The target was NADPH azoreductase: MTTYNVGFLVGSISSNSINRRLARALVKLAPQADLQLTEIPIADLPFYSADHDNAIPAEAAEFKQRIEASDAIILVTPEYNRSLPGVLKNALDTASRPWGDNSFAGKPSAVIGGSIGPIGTAVAQQQLRSILSFLASPELSQPEAYIHMRDGLFTEDGEVTDDSTVEFLVSWLKAVHTHVAKSLSPVT

The starting design was a 68-residue minibinder: SERAEKRARLNRAARAILERLAAKGIKVEFSRESVRRLVRDYLGDGPDLDEVVDELERIYREVMERRR

Predicted structure:
């Protein structure tokens, strides 16, 4: 079974956020699905401007390379104001430019997120799917992963305290693996 | 050493990134502050950080500034 190197973006820059805990749990569980997850940081990306298209920032060049080198990208998103966070939108804008050098084109992707209520960032994820579609990134459509981050479900270091949640996350990661394998397979 | 191997990989990766972008006509802005942050993130803190940034600036000039 091929092990894929999957980059992940965390749309919360707070060190103690619930989506940071979710990301840590995914990193620990990913080997069970033949995935190796590595964070691609987004907090220090300059705000995108069309002025950058003539000379992109070094941070953008490095960021784009990390996306392009990954077999796939997982986006781990909070939901702010029923939408994706600005830092994550900036990352997507940065990676899509300059015109003709869109780092997400053809790159398999998947979205996941957790919220303290049962929404599980579903509205933010719907918007992300629309953006990824425009960027020509084949994203995992099923199963969807809307995580209700109940108190105590995820520890600060990424341990998951509920067996059914572990089972779901592992099955979701296996679905990501299958999606990556299908997306990267040549068609004869 | 492990750190020396990481430095060599960083230099090769930086050259590859810059050459790919230059071949597409895409310029990269060199900022020592930005590059130092990237180097620190990759290698960790150490007494050699400015030396590594100097190496990357030389690679940048070889690839980007020799093209018109």
């Amino acid at each position: 079974m091929t092990t894929y190197n999957v980059g992940f973006l965390v749309g919360s820059i707070s060190s103690n956020s619930i989506n940071r805990r979710l990301a840590r749990a995914l990193v620990k569980l990913a080997p069970q699905a033949d995935l190796q997850l590595t964070e691609i940081p987004i907090a220090d990306l300059p705000f995108y401007s069309a002025d950058h298209d003539n000379a992109i920032p070094a941070e953008a060049a490095e960021f784009k390379q990390r996306i392009e080198a990954s077999d796939a990208i997982i986006l781990v998103t909070p939901e702010y104001n029923r939408s994706l966070p600005g830092v994550l939108k900036n990352a997507l804008d940065t990676a899509s430019r300059p015109w003709g050098d869109n780092s997400f084109a053809g790159k398999p992707s998947a979205v996941i997120g957790g919220s303290i209520g049962p929404i599980g960032t579903a509205v933010a994820q719907q918007q992300l799917r629309s953006i990824l579609s425009f960027l020509a990134s084949p994203e995992l459509s099923q199963p969807e992963a809307y995580i209700h981050m109940r108190d105590g479900l995820f520890t600060e270091d990424g341990e998951v305290t509920d067996d059914s949640t572990v089972e779901f996350l592992v099955s979701w990661l296996k679905a990501v693996h299958t999606h990556v394998a299908k997306s990267l397979s040549p068609v004869t | 050493s492990e750190r020396a191997e990481k430095r060599a990989r960083l230099n090769r990766a930086a050259r590859a990134i810059l050459e790919r972008l230059a071949a597409k006509g895409i310029k990269v802005e060199f900022s020592r502050e930005s590059v130092r942050r990237l180097v620190r993130d990759y290698l960790g803190d150490g007494p050699d950080l400015d030396e590594v940034v100097d190496e990357l600036e030389r690679i940048y000039r070889e690839v980007m500034e020799r093209r018109r």

The site centred on a target helix running from Ala58 to Ala69, the loop before it (Ala55 to Pro57), and another loop carrying Pro98 and Asp101. From the binder's first helix, Ile17 rested on target Ala61 and Gln65, Arg20 formed salt bridges with target Glu68 and Asp101, and Lys24 also paired with Asp101. The binder's loop hydrogen-bonded to the backbone of target Ile56, while its second helix met target Ala58, Glu59 and Glu62. All structures and binding outcomes here were computed, and none was measured.

Step 1 tried K24Y+L38I, and predicted affinity decreased sharply. Binder Lys24 had paired with target Asp101, and Leu38 had lain against target Ala58, Glu59 and Glu62. The variant could not be placed reliably, and the blame could not be divided between the changes.

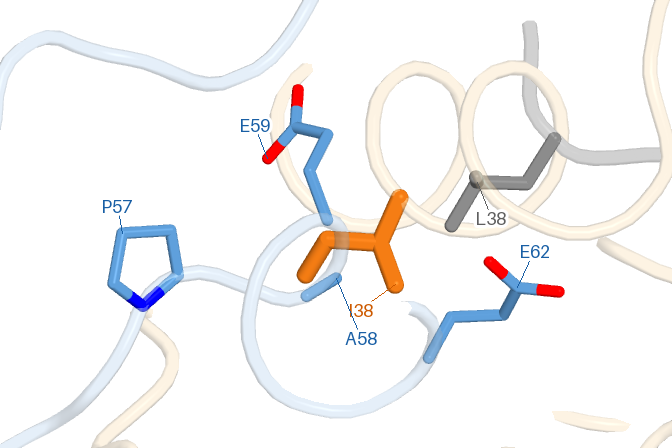
L38I is overlaid on the earlier pose, with the old side chain gray, the new one orange, and target Pro57, Ala58, Glu59 and Glu62 blue. Dashes in these pictures mark polar contacts in a single prediction; the text counts only contacts that most of the models share.

Step 2, K24D, was predicted to destabilize the complex severely. No dependable structure emerged, but replacing the positive partner of target Asp101 with another acid probably turned attraction into repulsion.

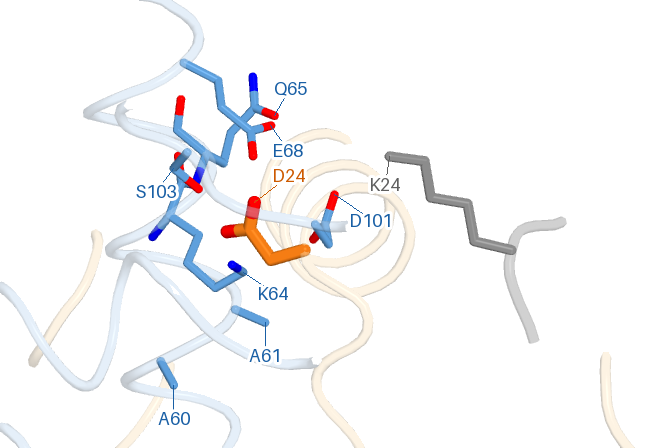
K24D is overlaid on the earlier pose near target Lys64, Glu68 and Asp101.

In step 3, K24H+L38Y gave a large predicted loss. Histidine is shorter than lysine and mostly neutral, so it may not have sustained the salt bridge to target Asp101. Without a trustworthy pose, the tyrosine's part was unknown.

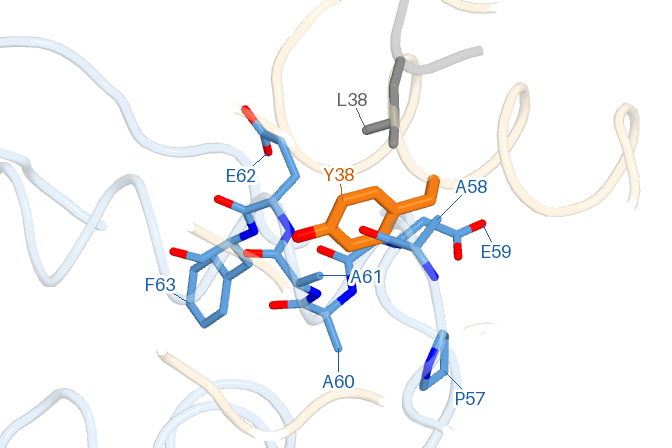
L38Y is overlaid on the earlier pose near target Ala58, Glu59 and Glu62.

Step 4, K27T, left predicted affinity about level. Threonine kept the backbone hydrogen bond to target Ile56 and traded contact with Ala55 for hydrogen bonds to Asn54. The binder shifted, and its Leu38 left target Glu59, so gains and losses may have cancelled. The change was not kept.

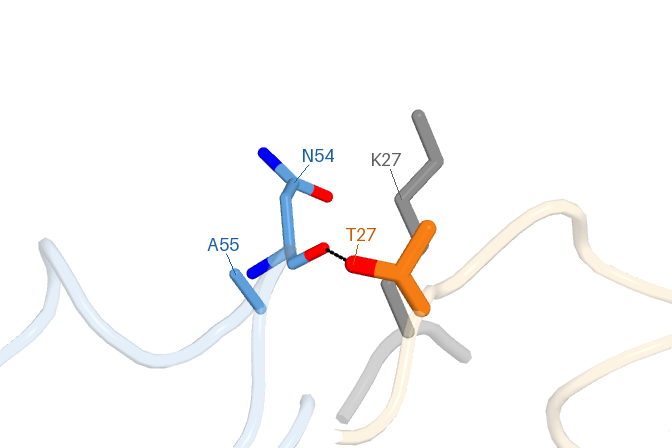
K27T is shown beside target Asn54 and Ala55.

With K27F in step 5, expected affinity was essentially unchanged. Like lysine, phenylalanine touched target Ala55 and bonded through its backbone to Ile56, suggesting that the main chain mattered most here. The starting sequence remained the best design so far.

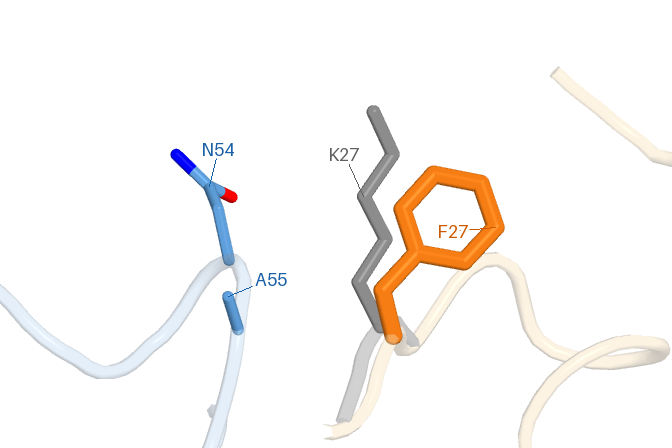
K27F is shown beside target Asn54 and Ala55.

Step 6, V28R, was expected to reduce affinity greatly. The binder's valine had sat against target Ala61, where a long, charged side chain probably had little room, although no reliable pose showed this.

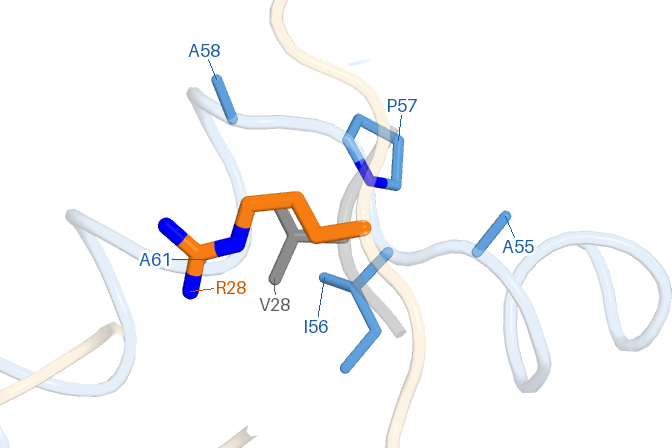
V28R is shown near target Ile56, Pro57 and Ala61.

R20L, in step 7, brought a steep predicted loss. The binder's arginine had bridged target Glu68 and Asp101. Leucine can pair with neither acid, which may explain why no convincing complex was found.

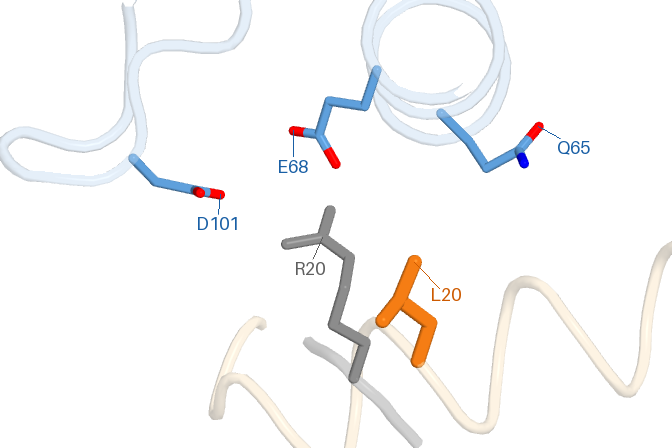
R20L is shown with target Gln65, Glu68 and Asp101.

Step 8 tried A14K+I17F, and predicted affinity increased. On the binder's first helix, Ala14 had made no lasting contact, whereas lysine paired with target Glu62 and leaned on Gln65. Phe17 retained isoleucine's contacts with target Ala61 and Gln65 and also reached Lys64 and Glu68, plausibly because a broad ring can cover the carbon stems of long polar residues.

The binder also shifted: its Arg9, Ala13 and Leu21 picked up target Asp71, Ala69 and Asp101, while its Ile26, Val28 and Ser34 let go of target Asp101, Ala61 and Glu59, respectively. Neither change could be credited alone, and both were carried forward.

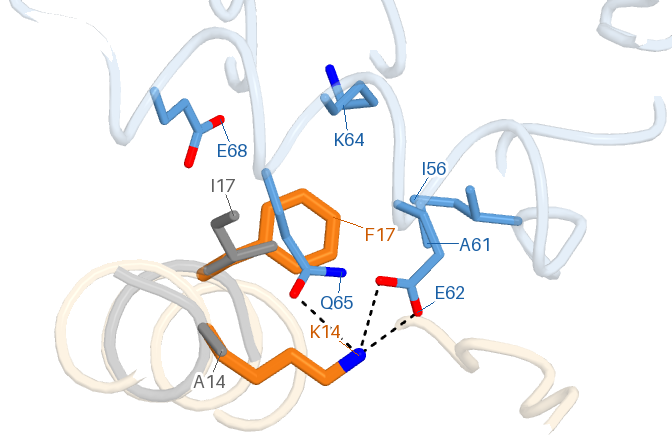
A14K+I17F is shown near target Ala61, Glu62, Lys64 and Gln65, with the old binder overlaid on the new pose.

Step 9 added K24H+F30V to that design and was predicted to destabilize the complex heavily. Binder Lys24 had still been paired with target Asp101, while Phe30 in the loop had only grazed target Ala58. Losing either the charge or the ring could have mattered, and the pose was too uncertain to tell.

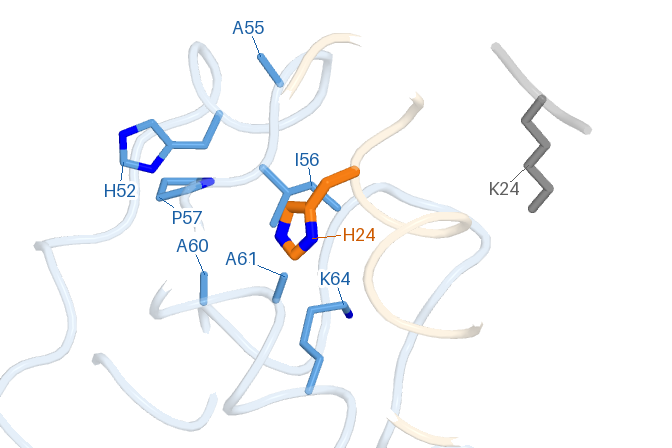
K24H is overlaid on the earlier pose near target Ile56, Ala61 and Lys64.

Predicted affinity fell steeply in the earlier test of a loop residue facing Ala61, and step 10, F17I+E29N, likewise gave a large predicted loss. It removed the binder's ring from the target helix and altered Glu29, which had lain along target Pro57 and Ala58 with its backbone bonded to Ile56. No credible complex remained to separate the two effects.

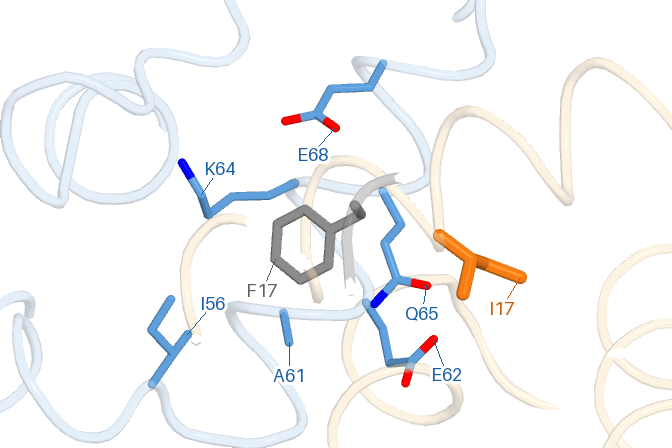
F17I is overlaid on the earlier pose near target Ala61, Lys64, Gln65 and Glu68.

Step 11, I26G+K27L, was expected to reduce affinity drastically. Binder Ile26 had nestled among target Asn54, Ile56 and Pro98, and glycine would empty that space and loosen the loop. Position 27, bonded through its backbone to target Asn54 and Ile56, had tolerated earlier changes. Glycine was thus the likelier cause, though the variant could not be positioned with confidence.

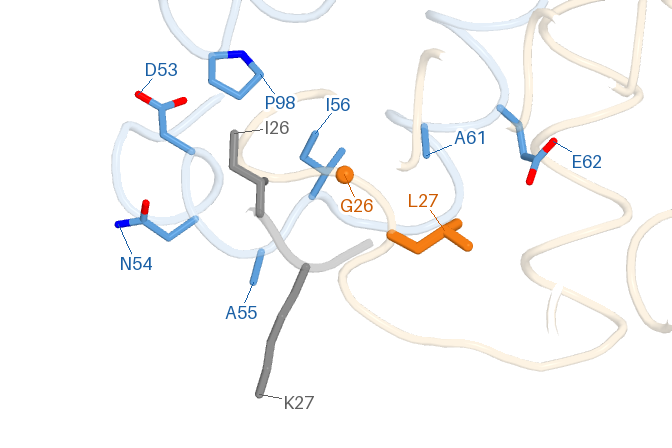
I26G+K27L is overlaid on the earlier pose near target Asn54, Ala55, Ile56 and Pro98.

In step 12, K24Y alone decreased predicted affinity sharply. Lysine had both touched and paired with target Asp101, and the tyrosine variant had no settled pose. A neutral, bulky ring seemingly could not stand in for a flexible, positive side chain.

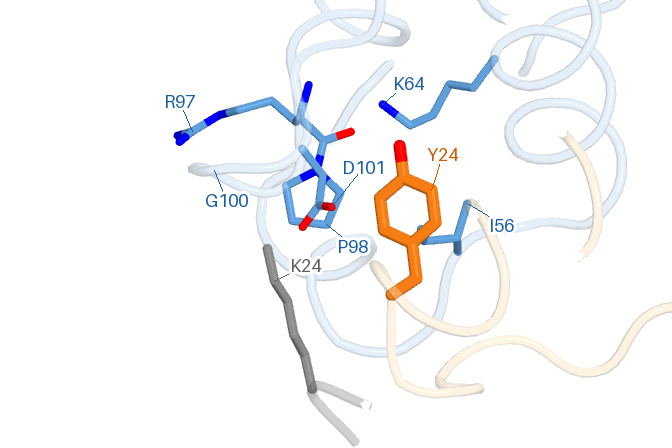
K24Y is overlaid on the earlier pose near target Pro98, Gly100 and Asp101.

Step 13, L21N, was predicted to stabilize the complex. Leucine on the binder's first helix had merely rested against target Asp101, whereas asparagine hydrogen-bonded to it, probably a better match for a carboxylate. Binder Arg20 also settled against Asp101, and Glu29 against target Ile56. Binder Lys24 lost its contacts with Asp101, so that salt bridge was apparently dispensable in this setting. Asn21 was kept.

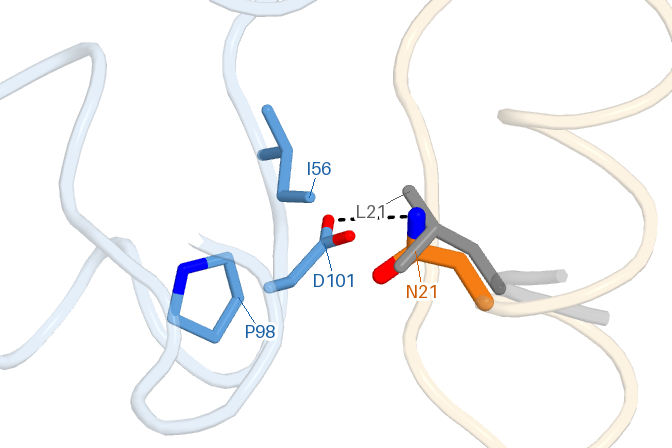
L21N is shown with target Ile56, Pro98 and Asp101.

F17T followed in step 14, with a large predicted loss. The binder's ring had covered target Ile56, Ala61, Lys64 and Gln65. Small, polar threonine presumably could not fill that surface, and no reliable binding mode was found.

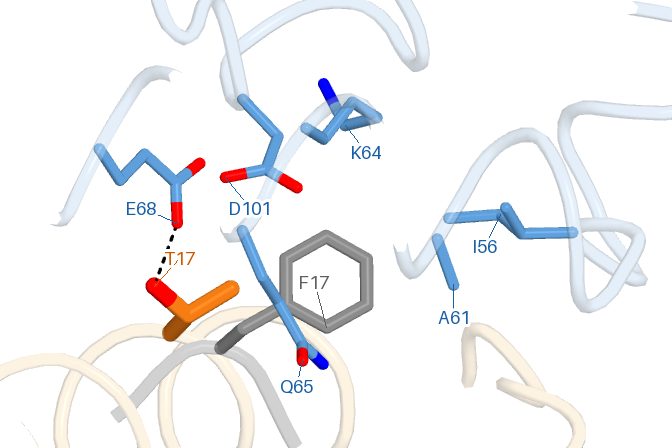
F17T is shown with target Ile56, Ala61, Lys64 and Gln65.

With K6A in step 15, predicted affinity decreased. Lys6, early in the binder's first helix, had only brushed target Asn5, Gln36 and Thr38, and alanine made no persistent contact. Elsewhere, binder Arg9 lost its bridge to target Asp71, and Ala13 and Arg20 lost packing, while binder Ser34 and Asp41 gained target Ala58 and Arg66. The local contacts did not explain the result.

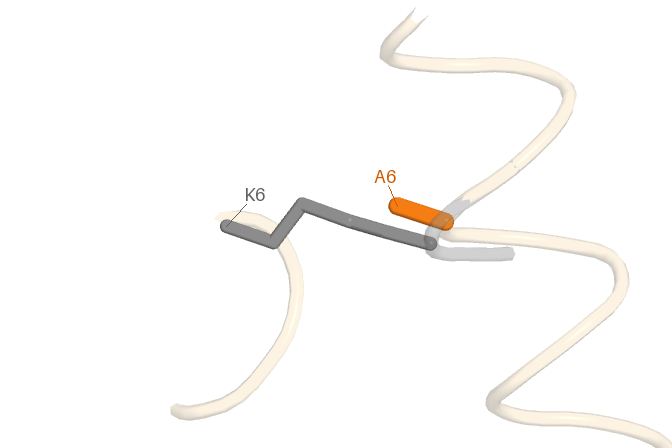
K6A is shown with the old binder overlaid on the new pose and no target residue near enough to draw.

Step 16, S34A, was expected to reduce affinity. Serine on the binder's second helix had skimmed target Ala58, Glu59 and Glu62, and alanine skimmed only Glu62. A hydroxyl may suit that acidic edge, but such faint contacts explained little.

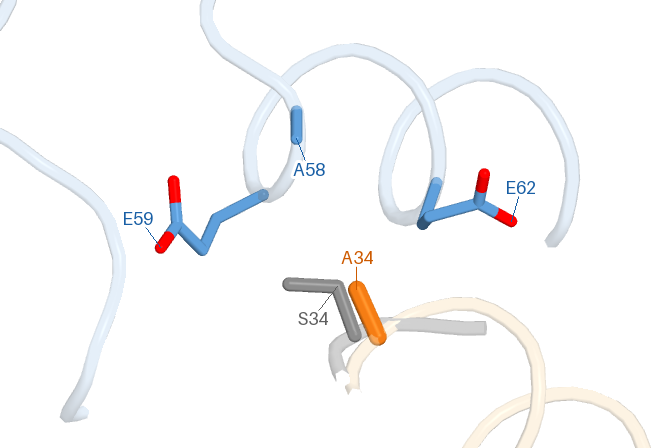
S34A is shown with target Ala58, Glu59 and Glu62.

Step 17, L38Y, produced a large predicted gain and was kept. Leucine had contacted target Glu62 and Arg66, while tyrosine lay against Gln65 and Arg66, whose flat polar groups can suit an aromatic ring. Binder Asp41 gained a salt bridge to target Arg66, although binder Arg9 and Ala13 lost target Asp71 and Ala69, and Lys14 no longer leaned on Gln65. The same tyrosine had been part of step 3, so that loss probably reflected K24H or the earlier background.

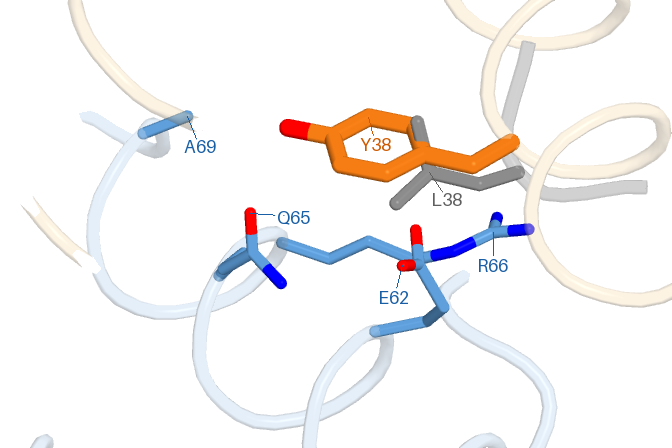
L38Y is shown with target Glu62, Gln65, Arg66 and Ala69.

The best design overall carried A14K+I17F+L21N+L38Y, with a confidently modelled interface and far higher predicted affinity than the start: SERAEKRARLNRAKRAFLERNAAKGIKVEFSRESVRRYVRDYLGDGPDLDEVVDELERIYREVMERRR

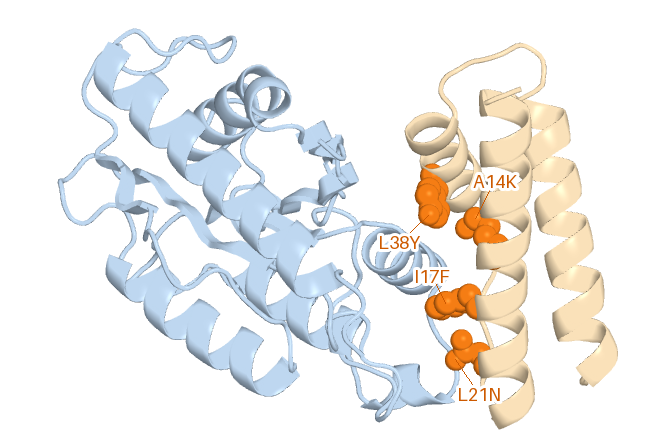
The whole final complex is shown with the target pale blue, the binder pale orange, and the side chains that differ from the start as orange spheres.

For this target, the predictions favored aromatic side chains against the site's helix: binder Phe17 over target Ala61, Lys64 and Gln65, and Tyr38 over Gln65 and Arg66. Around them they favored complementary charges, with binder Lys14 facing target Glu62, Arg20 facing Glu68 and Asp101, Arg37 facing Asp44, and Asp41 facing Arg66. Polar asparagine was preferred to leucine at binder position 21, although its hydrogen bond was not among the final design's main contacts. In the binder's loop, Ile26 supplied hydrophobic bulk, while positions 27 and 29 held target Ile56 through their backbones, leaving the side chain at 27 fairly free.

The predictions disfavored removing the charge at binder position 20, shrinking Phe17, putting arginine at 28, and trimming Lys6 or Ser34 to alanine. Acidic or aromatic replacements for Lys24 also fared badly, though all were tried before Asn21 was present.